# Designing a nanobody against a Leptospira PF14213 domain protein

Target, the PF14213 domain protein: MNNSVKITFENNFLSSRENGRLKRQEVEKLLNLGNSIEFDISNIRFIAGSYADELFGVLFIKLGGEFRNRISFKVQKKEESASVISTISEALDIRLNINSTNKNPVLSNFP

Starting nanobody (numbered sequentially, not by an antibody scheme): DVQLQASGGGSVQAGGSLRLSCVASQNISYIPDAGWYRQVPGSQRERVALIFNNAAVYAGSVEGRFTISRDNAKNSIYLQMNNLKPEDSAVYYCRARYGGTYWGQGTQVTVSS

In silico complex, binder last:
Amino acid sequence: MNNSVKITFENNFLSSRENGRLKRQEVEKLLNLGNSIEFDISNIRFIAGSYADELFGVLFIKLGGEFRNRISFKVQKKEESASVISTISEALDIRLNINSTNKNPVLSNFP
Amino acid sequence: DVQLQASGGGSVQAGGSLRLSCVASQNISYIPDAGWYRQVPGSQRERVALIFNNAAVYAGSVEGRFTISRDNAKNSIYLQMNNLKPEDSAVYYCRARYGGTYWGQGTQVTVSS
Repeated sequence: MNNSVKITFENNFLSSRENGRLKRQEVEKLLNLGNSIEFDISNIRFIAGSYADELFGVLFIKLGGEFRNRISFKVQKKEESASVISTISEALDIRLNINSTNKNPVLSNFP
Repeated sequence: DVQLQASGGGSVQAGGSLRLSCVASQNISYIPDAGWYRQVPGSQRERVALIFNNAAVYAGSVEGRFTISRDNAKNSIYLQMNNLKPEDSAVYYCRARYGGTYWGQGTQVTVSS
């Protein structure tokens, strides 16, 4: 069954690369079952770049063009979420820049 | 490289509306984020709105009045500006990040009281 699964975070700040990787592994299991993911970051006040890279940056590359179809975000519309979103966006951009010879997304690694 | 063409500026009375458009040279469905910034002479550019994936955030001064959106089929980013105030007068720039930061040329918005 293909459903949108909502992911919430227990802590309002997200840090450490290892924690980002562990959360990504949880999300990857859900993606492998055919689900889409909604990340509820509306209560997050801070995200470390390394956490954002390991969770979202790696997913961006693995999903390729399917990122926008499989991943969505729930945010506060106000400035409070802008810093968090900006950090996530930067993590994706760094991964895209590292792979600059192929700026077109590849096929998704997930069903 | 991404090329961005902004348009839709103009003169309007306070309380009026304008819709800015920004057309990208690349498929915007792959662009991590896009946004609208504005600048008055003598000041730094300030972020007005940012769209990332399906999520949009706004500066406090425009929240509830401005709406950012995108149309992937038209490779376009929009800023719907309602209830315009004289303090919204500025040159508006669209921005995208896609393996680097790219700016459109500005479009002037002038709101008279």

All structures here are computed, and the effects on binding are estimates that no experiment has checked.

## CDR2 and the neighboring loops

What happens when the starting nanobody takes the CDR2 swaps N53I, A55T and Y58L?

Prediction: Affinity is expected to stay about the same, so the starting design remains the parent, the best so far. I53 trades a hydrogen bond to the target's I71 backbone for nonpolar contact with its F67. T55 gains a hydrogen bond to the target's F73 backbone, while position 58 loses one to target K77. Gains and losses may cancel.

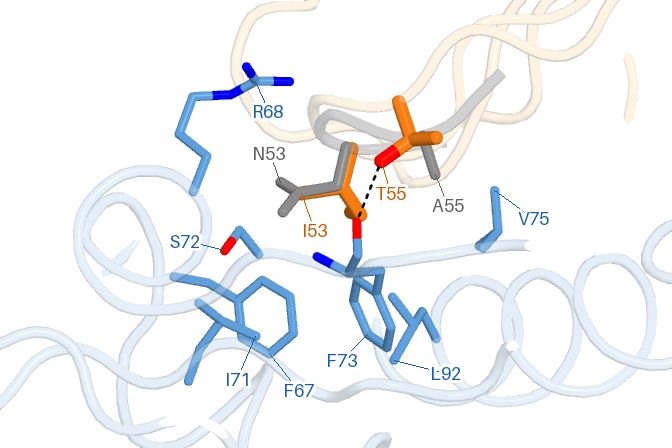
N53I and A55T near target F67, I71, F73 and V75, with old side chains gray, new ones orange and target residues blue. Throughout, dashed lines are the polar contacts of just the one model drawn; the description keeps to bonds found in a majority of the models.

How does the nanobody fare with A55G and Y58F in CDR2 and R97Q in CDR3?

Prediction: This design is expected to reduce affinity sharply and is dropped. It yields no reliable model of the complex, so contacts cannot explain the result. In the parent, A55 touches target V75, Y58 bonds to target K77, and R97 reaches target S86 and E90.

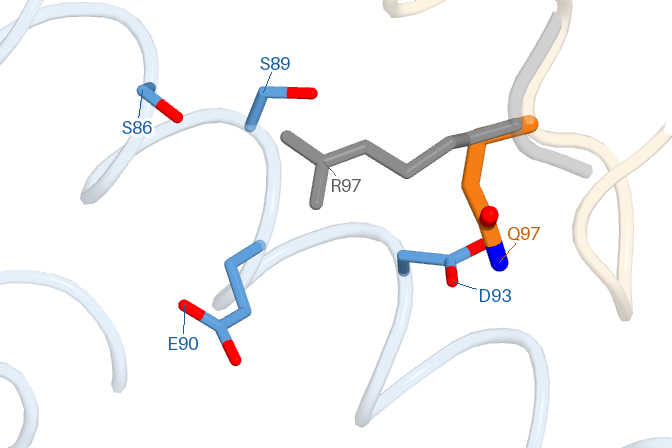
R97Q near target S86, S89, E90 and D93, with the variant laid onto the parent's pose.

What follows from P32H in CDR1 and N53F in CDR2?

Prediction: The pair is expected to enhance affinity greatly, and this design becomes the parent. P32 rested against target L92 and L96; H32 meets S89 and L92 and hydrogen-bonds to D93 on that helix. F53 gives up asparagine's backbone bond but nestles among target F60, F67, R68, F73 and L92, a largely hydrophobic patch that suits an aromatic ring. The binder's R97 also gains a salt bridge to target E90. Neither swap can be credited alone.

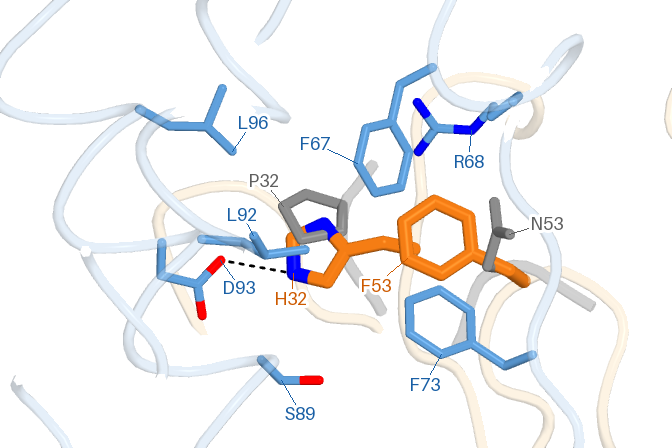
N53F and P32H with target F67, R68, F73, L92 and D93.

## CDR3 and the far end of CDR2

What do V57F in CDR2 and R97K in CDR3 do?

Prediction: A large reduction in affinity is expected, so the parent stays. K97 keeps the salt bridge to target E90 but not the one to D93, perhaps because lysine's single amino group spans less than arginine's broad tip. F57 shifts from target V75 toward A82 and I85, and the binder's Y58 loses its backbone bond to target K77.

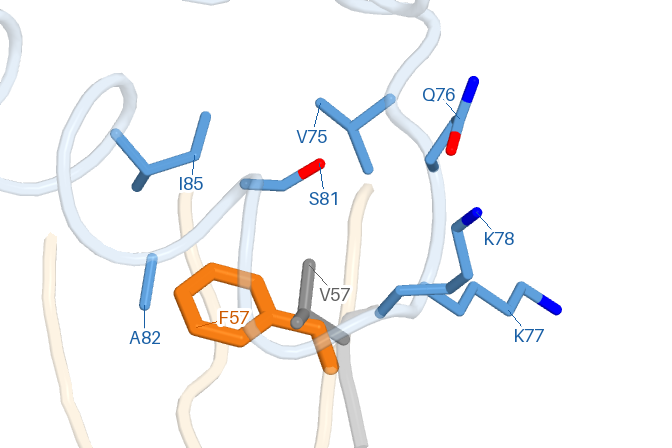
V57F beside target V75, K77, A82 and I85.

What if CDR3 takes R97S, Y98F and G99I together?

Prediction: These swaps are expected to reduce affinity steeply and are not kept. Short, neutral S97 forms neither salt bridge, and F98 slips away from target L96 and F110. I99 touches target L96 but lacks glycine's backbone bonds to D93 and N97. The loop apparently loses most of its polar attachment to the helix.

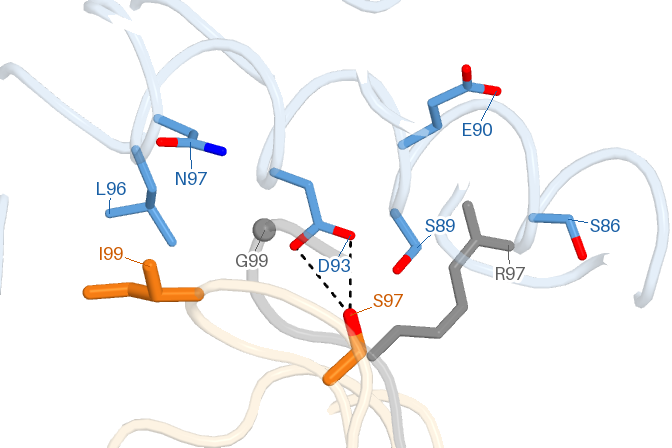
G99I and R97S along target E90, D93, L96 and N97.

Where do A56I and V57I in CDR2, with G100R in CDR3, lead?

Prediction: They are expected to enhance affinity, and all three pass into the new parent. V57 touched target V75 and K77, whereas the longer I57 reaches K77, A82 and I85. Positions 56 and 100 only graze the target before and after. Better nonpolar packing at 57 is a plausible cause, though it is not isolated.

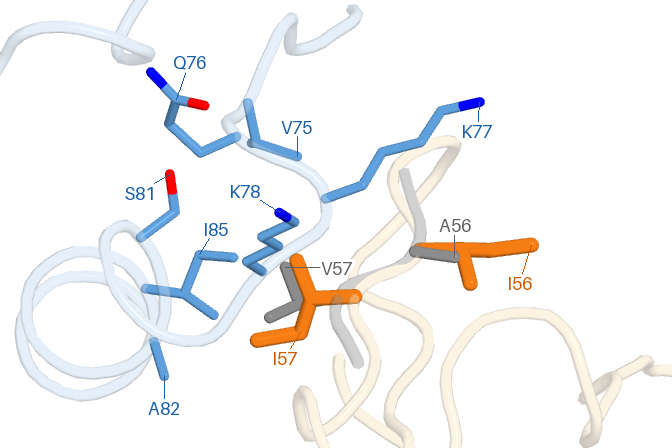
V57I and A56I near target V75, K77, A82 and I85.

What comes of S29E and Y30G in CDR1, plus R97Y?

Prediction: Affinity is expected to fall a long way, and the parent stands. E29 gains a backbone bond to target R68, while G30 loses tyrosine's faint contact there. Uncharged Y97 lies against target D93 without either salt bridge, and the binder's H32 loses its bond to that aspartate. The weakened hold on the acidic helix probably matters most.

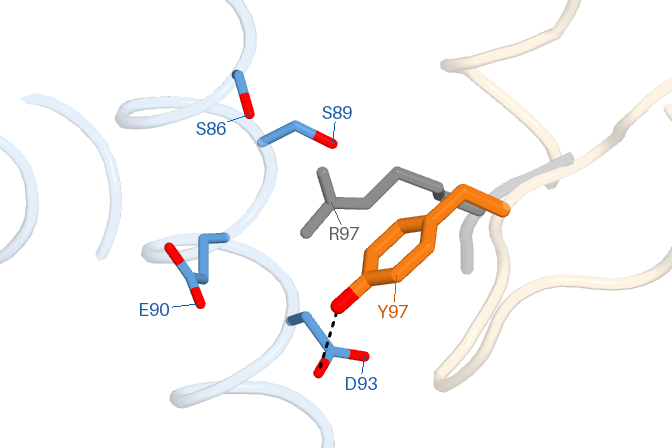
R97Y facing target S89, E90 and D93.

How do I57S and G99Y affect the design?

Prediction: The combination is expected to reduce affinity and is set aside. S57 hydrogen-bonds to the target's Q76 backbone but abandons K77, A82 and I85. Y99 keeps glycine's backbone bonds and adds contact with target L96, N97 and S100. Those additions may not repay the loss of a hydrophobic side chain at 57.

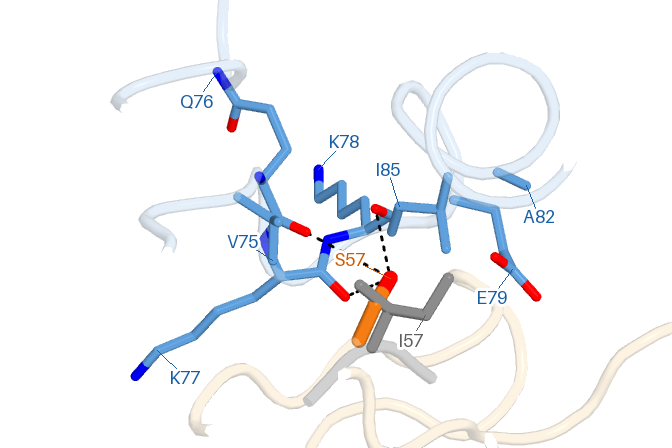
I57S near target Q76, K77, A82 and I85.

## The target helix from I85 to N97

What is the effect of D33T in CDR1, I56V in CDR2 and Y98W in CDR3?

Prediction: No real change in affinity is expected, and the parent is retained. Like aspartate, T33 hydrogen-bonds to target S89, suggesting that this contact needs no charge. V56 stays at the margin. W98 extends tyrosine's contact with target L96 to F60 and F110, with no evident net benefit.

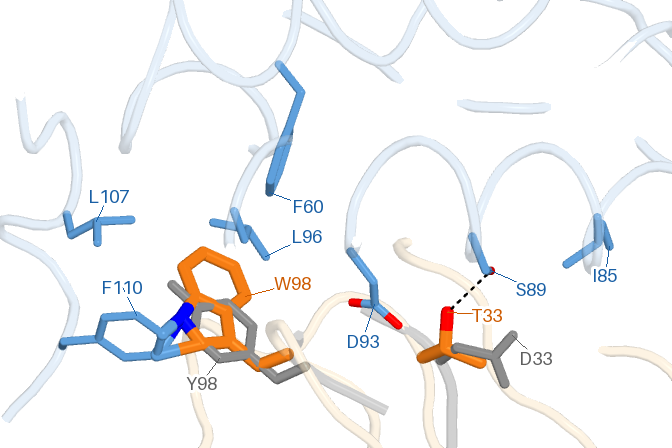
Y98W and D33T with target F60, S89, L96 and F110.

What about H32Y, the CDR2 swap L50V, and R97Y?

Prediction: This set is expected to reduce affinity severely, so it is discarded. Y32 preserves histidine's contacts and adds target F60, while V50 loses a marginal touch on target I85. Y97 lies along target S89, E90 and D93 and hydrogen-bonds to D93, but neutral contacts seem a poor substitute for two salt bridges.

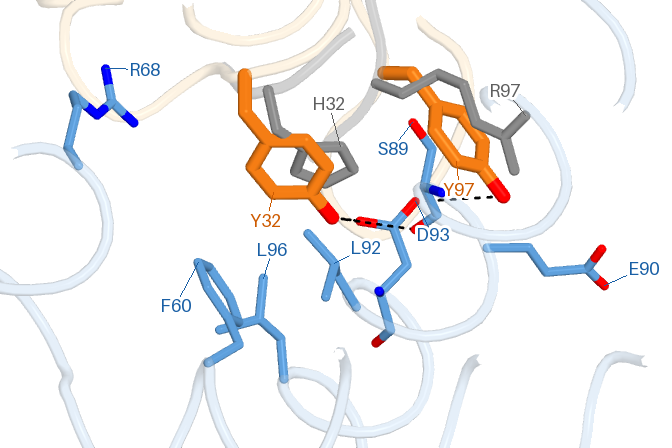
H32Y and R97Y beside target F60, S89, E90 and D93.

## The CDR2 face, from target strand to helix

What happens with F52D, N54D and I56V, all in CDR2?

Prediction: Affinity is expected to drop drastically, and the parent is unchanged. No dependable pose emerges, so any explanation rests on the parent, where F52 sits against target F73, I85, I88 and S89, and N54 bonds to the target's F73 backbone. Burying a carboxylate in place of that ring would probably be costly.

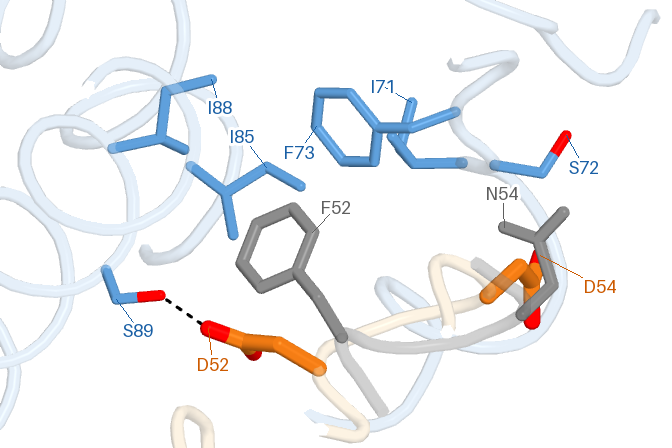
F52D and N54D near target S72, F73, I85 and I88.

How does CDR2 respond to I57L and A59E?

Prediction: The expected affinity is essentially unchanged, and neither swap is carried forward. L57 keeps target A82 and I85 and exchanges K77 for V75 and S81, though the binder's Y58 loses its backbone bond. A59 only brushed target E79, and E59 makes no lasting contact. Leucine appears to do much the same job as isoleucine.

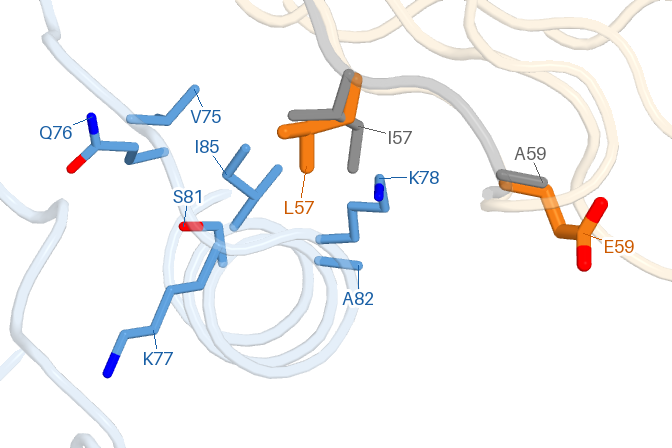
I57L among target V75, S81, A82 and I85.

What results from pairing N54S with R97W?

Prediction: The pair is expected to reduce affinity heavily and is rejected. The shorter S54 hardly reaches target S72 and F73 and loses the bond to that strand's backbone. W97 covers target S89, E90 and D93 but offers the acids no positive charge. The salt bridge from framework R47 to target E79 also disappears.

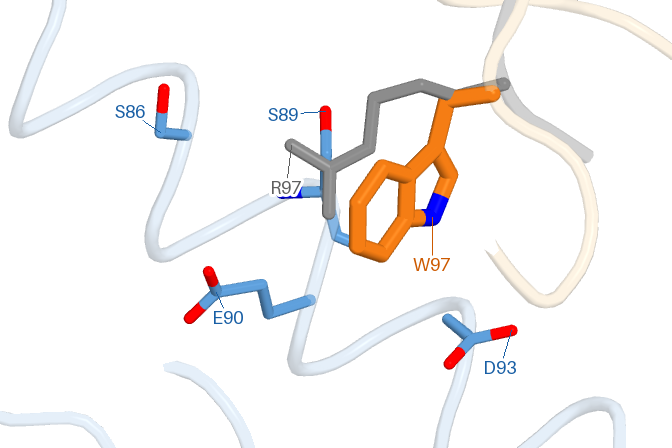
R97W against target S89, E90 and D93.

What if F53V and I57V both introduce valine?

Prediction: The two swaps are expected to reduce affinity, so the parent holds. Of phenylalanine's partners on the target, V53 keeps only F73, losing F60, F67, R68 and L92. V57 still meets target A82 and I85. An underfilled patch at 53 is the likelier cause, although this design also undoes a swap from an earlier gain.

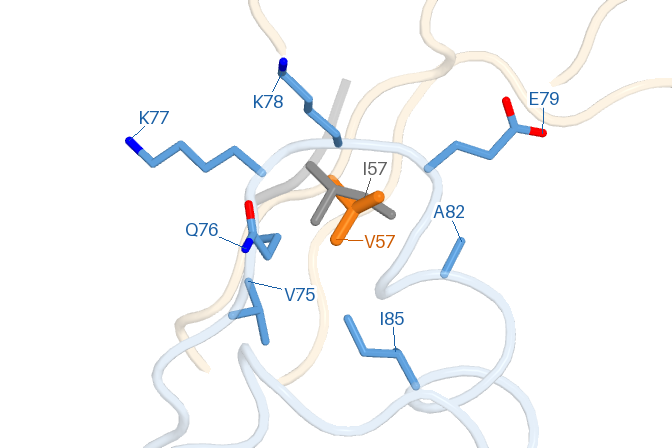
I57V near target K77, K78, A82 and I85.

## CDR1 and CDR2 across the site

How do Y30Q and N54F play out?

Prediction: Lower affinity is expected, and both are left behind. Q30 gains a backbone bond to target R68, which tyrosine only skimmed. F54 leaves target S72 and F73, forfeiting asparagine's hydrogen bond. An exposed strand backbone offers polar partners, which likely suit an amide better than a ring.

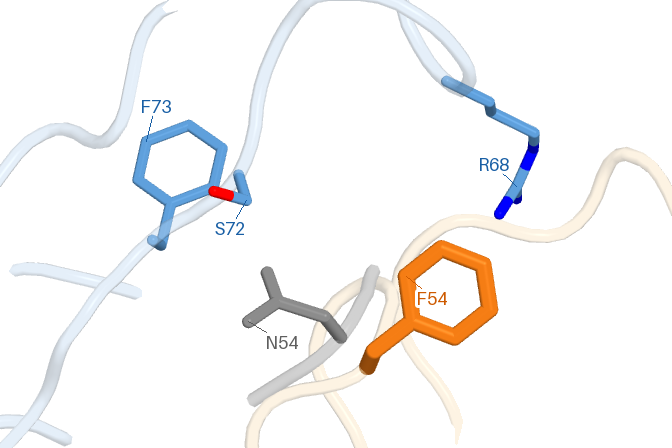
N54F with target R68, S72 and F73.

What do H32I and D33F bring to CDR1?

Prediction: A major reduction in affinity is expected, leaving the parent in place. I32 touches target F60 and L92, and F33 touches I85 and S89, but the hydrogen bonds to target D93 and S89 are gone. Added hydrophobic contact seems unable to make up for leaving these polar groups without their partners.

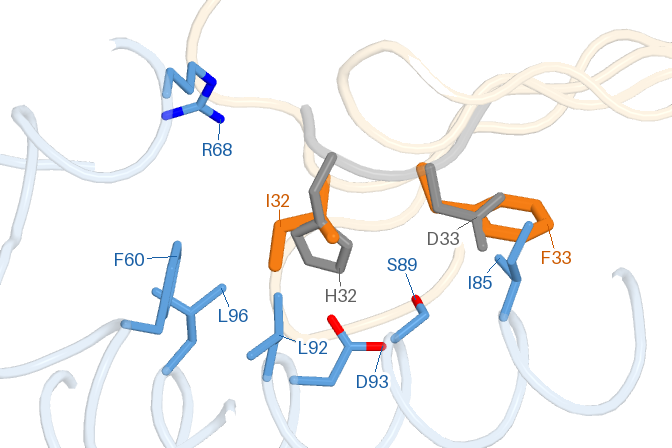
H32I and D33F near target F60, I85, S89, L92 and D93.

What is the outcome of F52Q, Y58F and Y98W?

Prediction: Together they are expected to reduce affinity markedly, and none is kept. Q52 touches target I85 and hydrogen-bonds to S86 but loses F73, I88 and S89. The binder's F53 shifts toward the vacated surface, away from target F60 and R68. F58 loses the backbone bond to target K77. W98 again reaches target F60 and F110; since it appeared in a neutral design, suspicion falls on the CDR2 swaps.

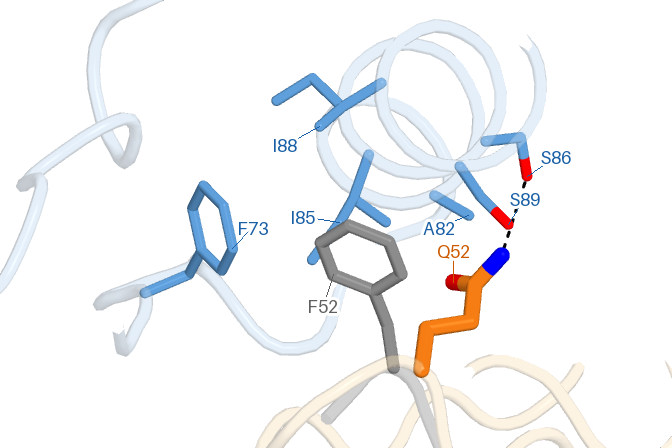
F52Q beside target F73, I85, S86 and I88.

How does CDR2 handle F53R, I56W and I57L?

Prediction: This design is expected to reduce affinity greatly and does not replace the parent. R53 keeps target F67, R68 and F73 but loses F60 and L92, and it brings a positive charge close to the target's R68. W56 remains peripheral, and L57, tolerated earlier, still meets target I85. Arginine in a hydrophobic patch is the most plausible culprit.

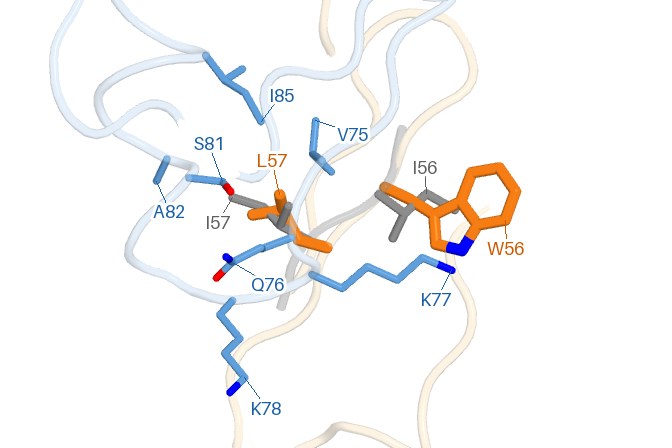
I57L and I56W near target V75, K77, S81 and I85.

## What this target wants from a binder

The best design carries P32H, N53F, A56I, V57I and G100R. Its interface is modeled with confidence, and it is expected to enhance affinity greatly over the start.

Final nanobody: DVQLQASGGGSVQAGGSLRLSCVASQNISYIHDAGWYRQVPGSQRERVALIFFNAIIYAGSVEGRFTISRDNAKNSIYLQMNNLKPEDSAVYYCRARYGRTYWGQGTQVTVSS

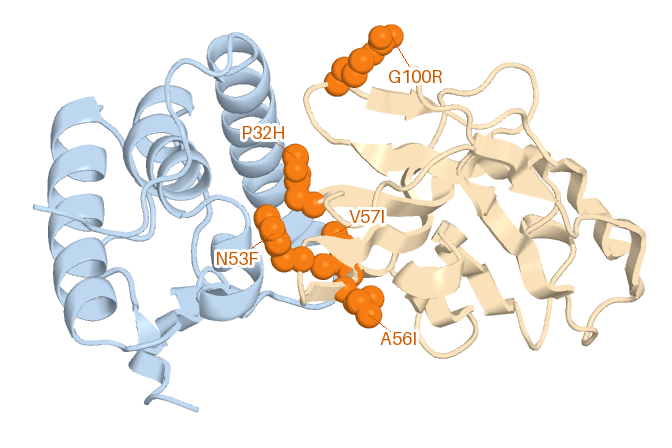
The whole final complex, with the target pale blue, the binder pale orange and the side chains that differ from the start as orange spheres.

The predictions favor a hydrophobic center in CDR2: phenylalanines at 52 and 53 against the target surface formed by F60, F67, F73, I85, I88 and L92, with isoleucine or leucine at 57 against target A82 and I85.

Around it they favor specific polar partners. These are H32 for target D93, a small hydrogen-bonding residue at 33 for target S89, and N54 for the target's F73 backbone. R97 pairs with target E90 and D93, and every design replacing it, even with lysine, is expected to lose much affinity. Framework R47 and the backbones of Y58 and G99 add further links, while positions 56, 59 and 100 make little contact.

Because swaps always came in groups, these preferences are inferences. The predictions argue against polar or charged side chains at 52, valine or arginine at 53, serine at 57, and trading the salt bridges and hydrogen bonds at 32, 33, 54 and 97 for hydrophobic bulk.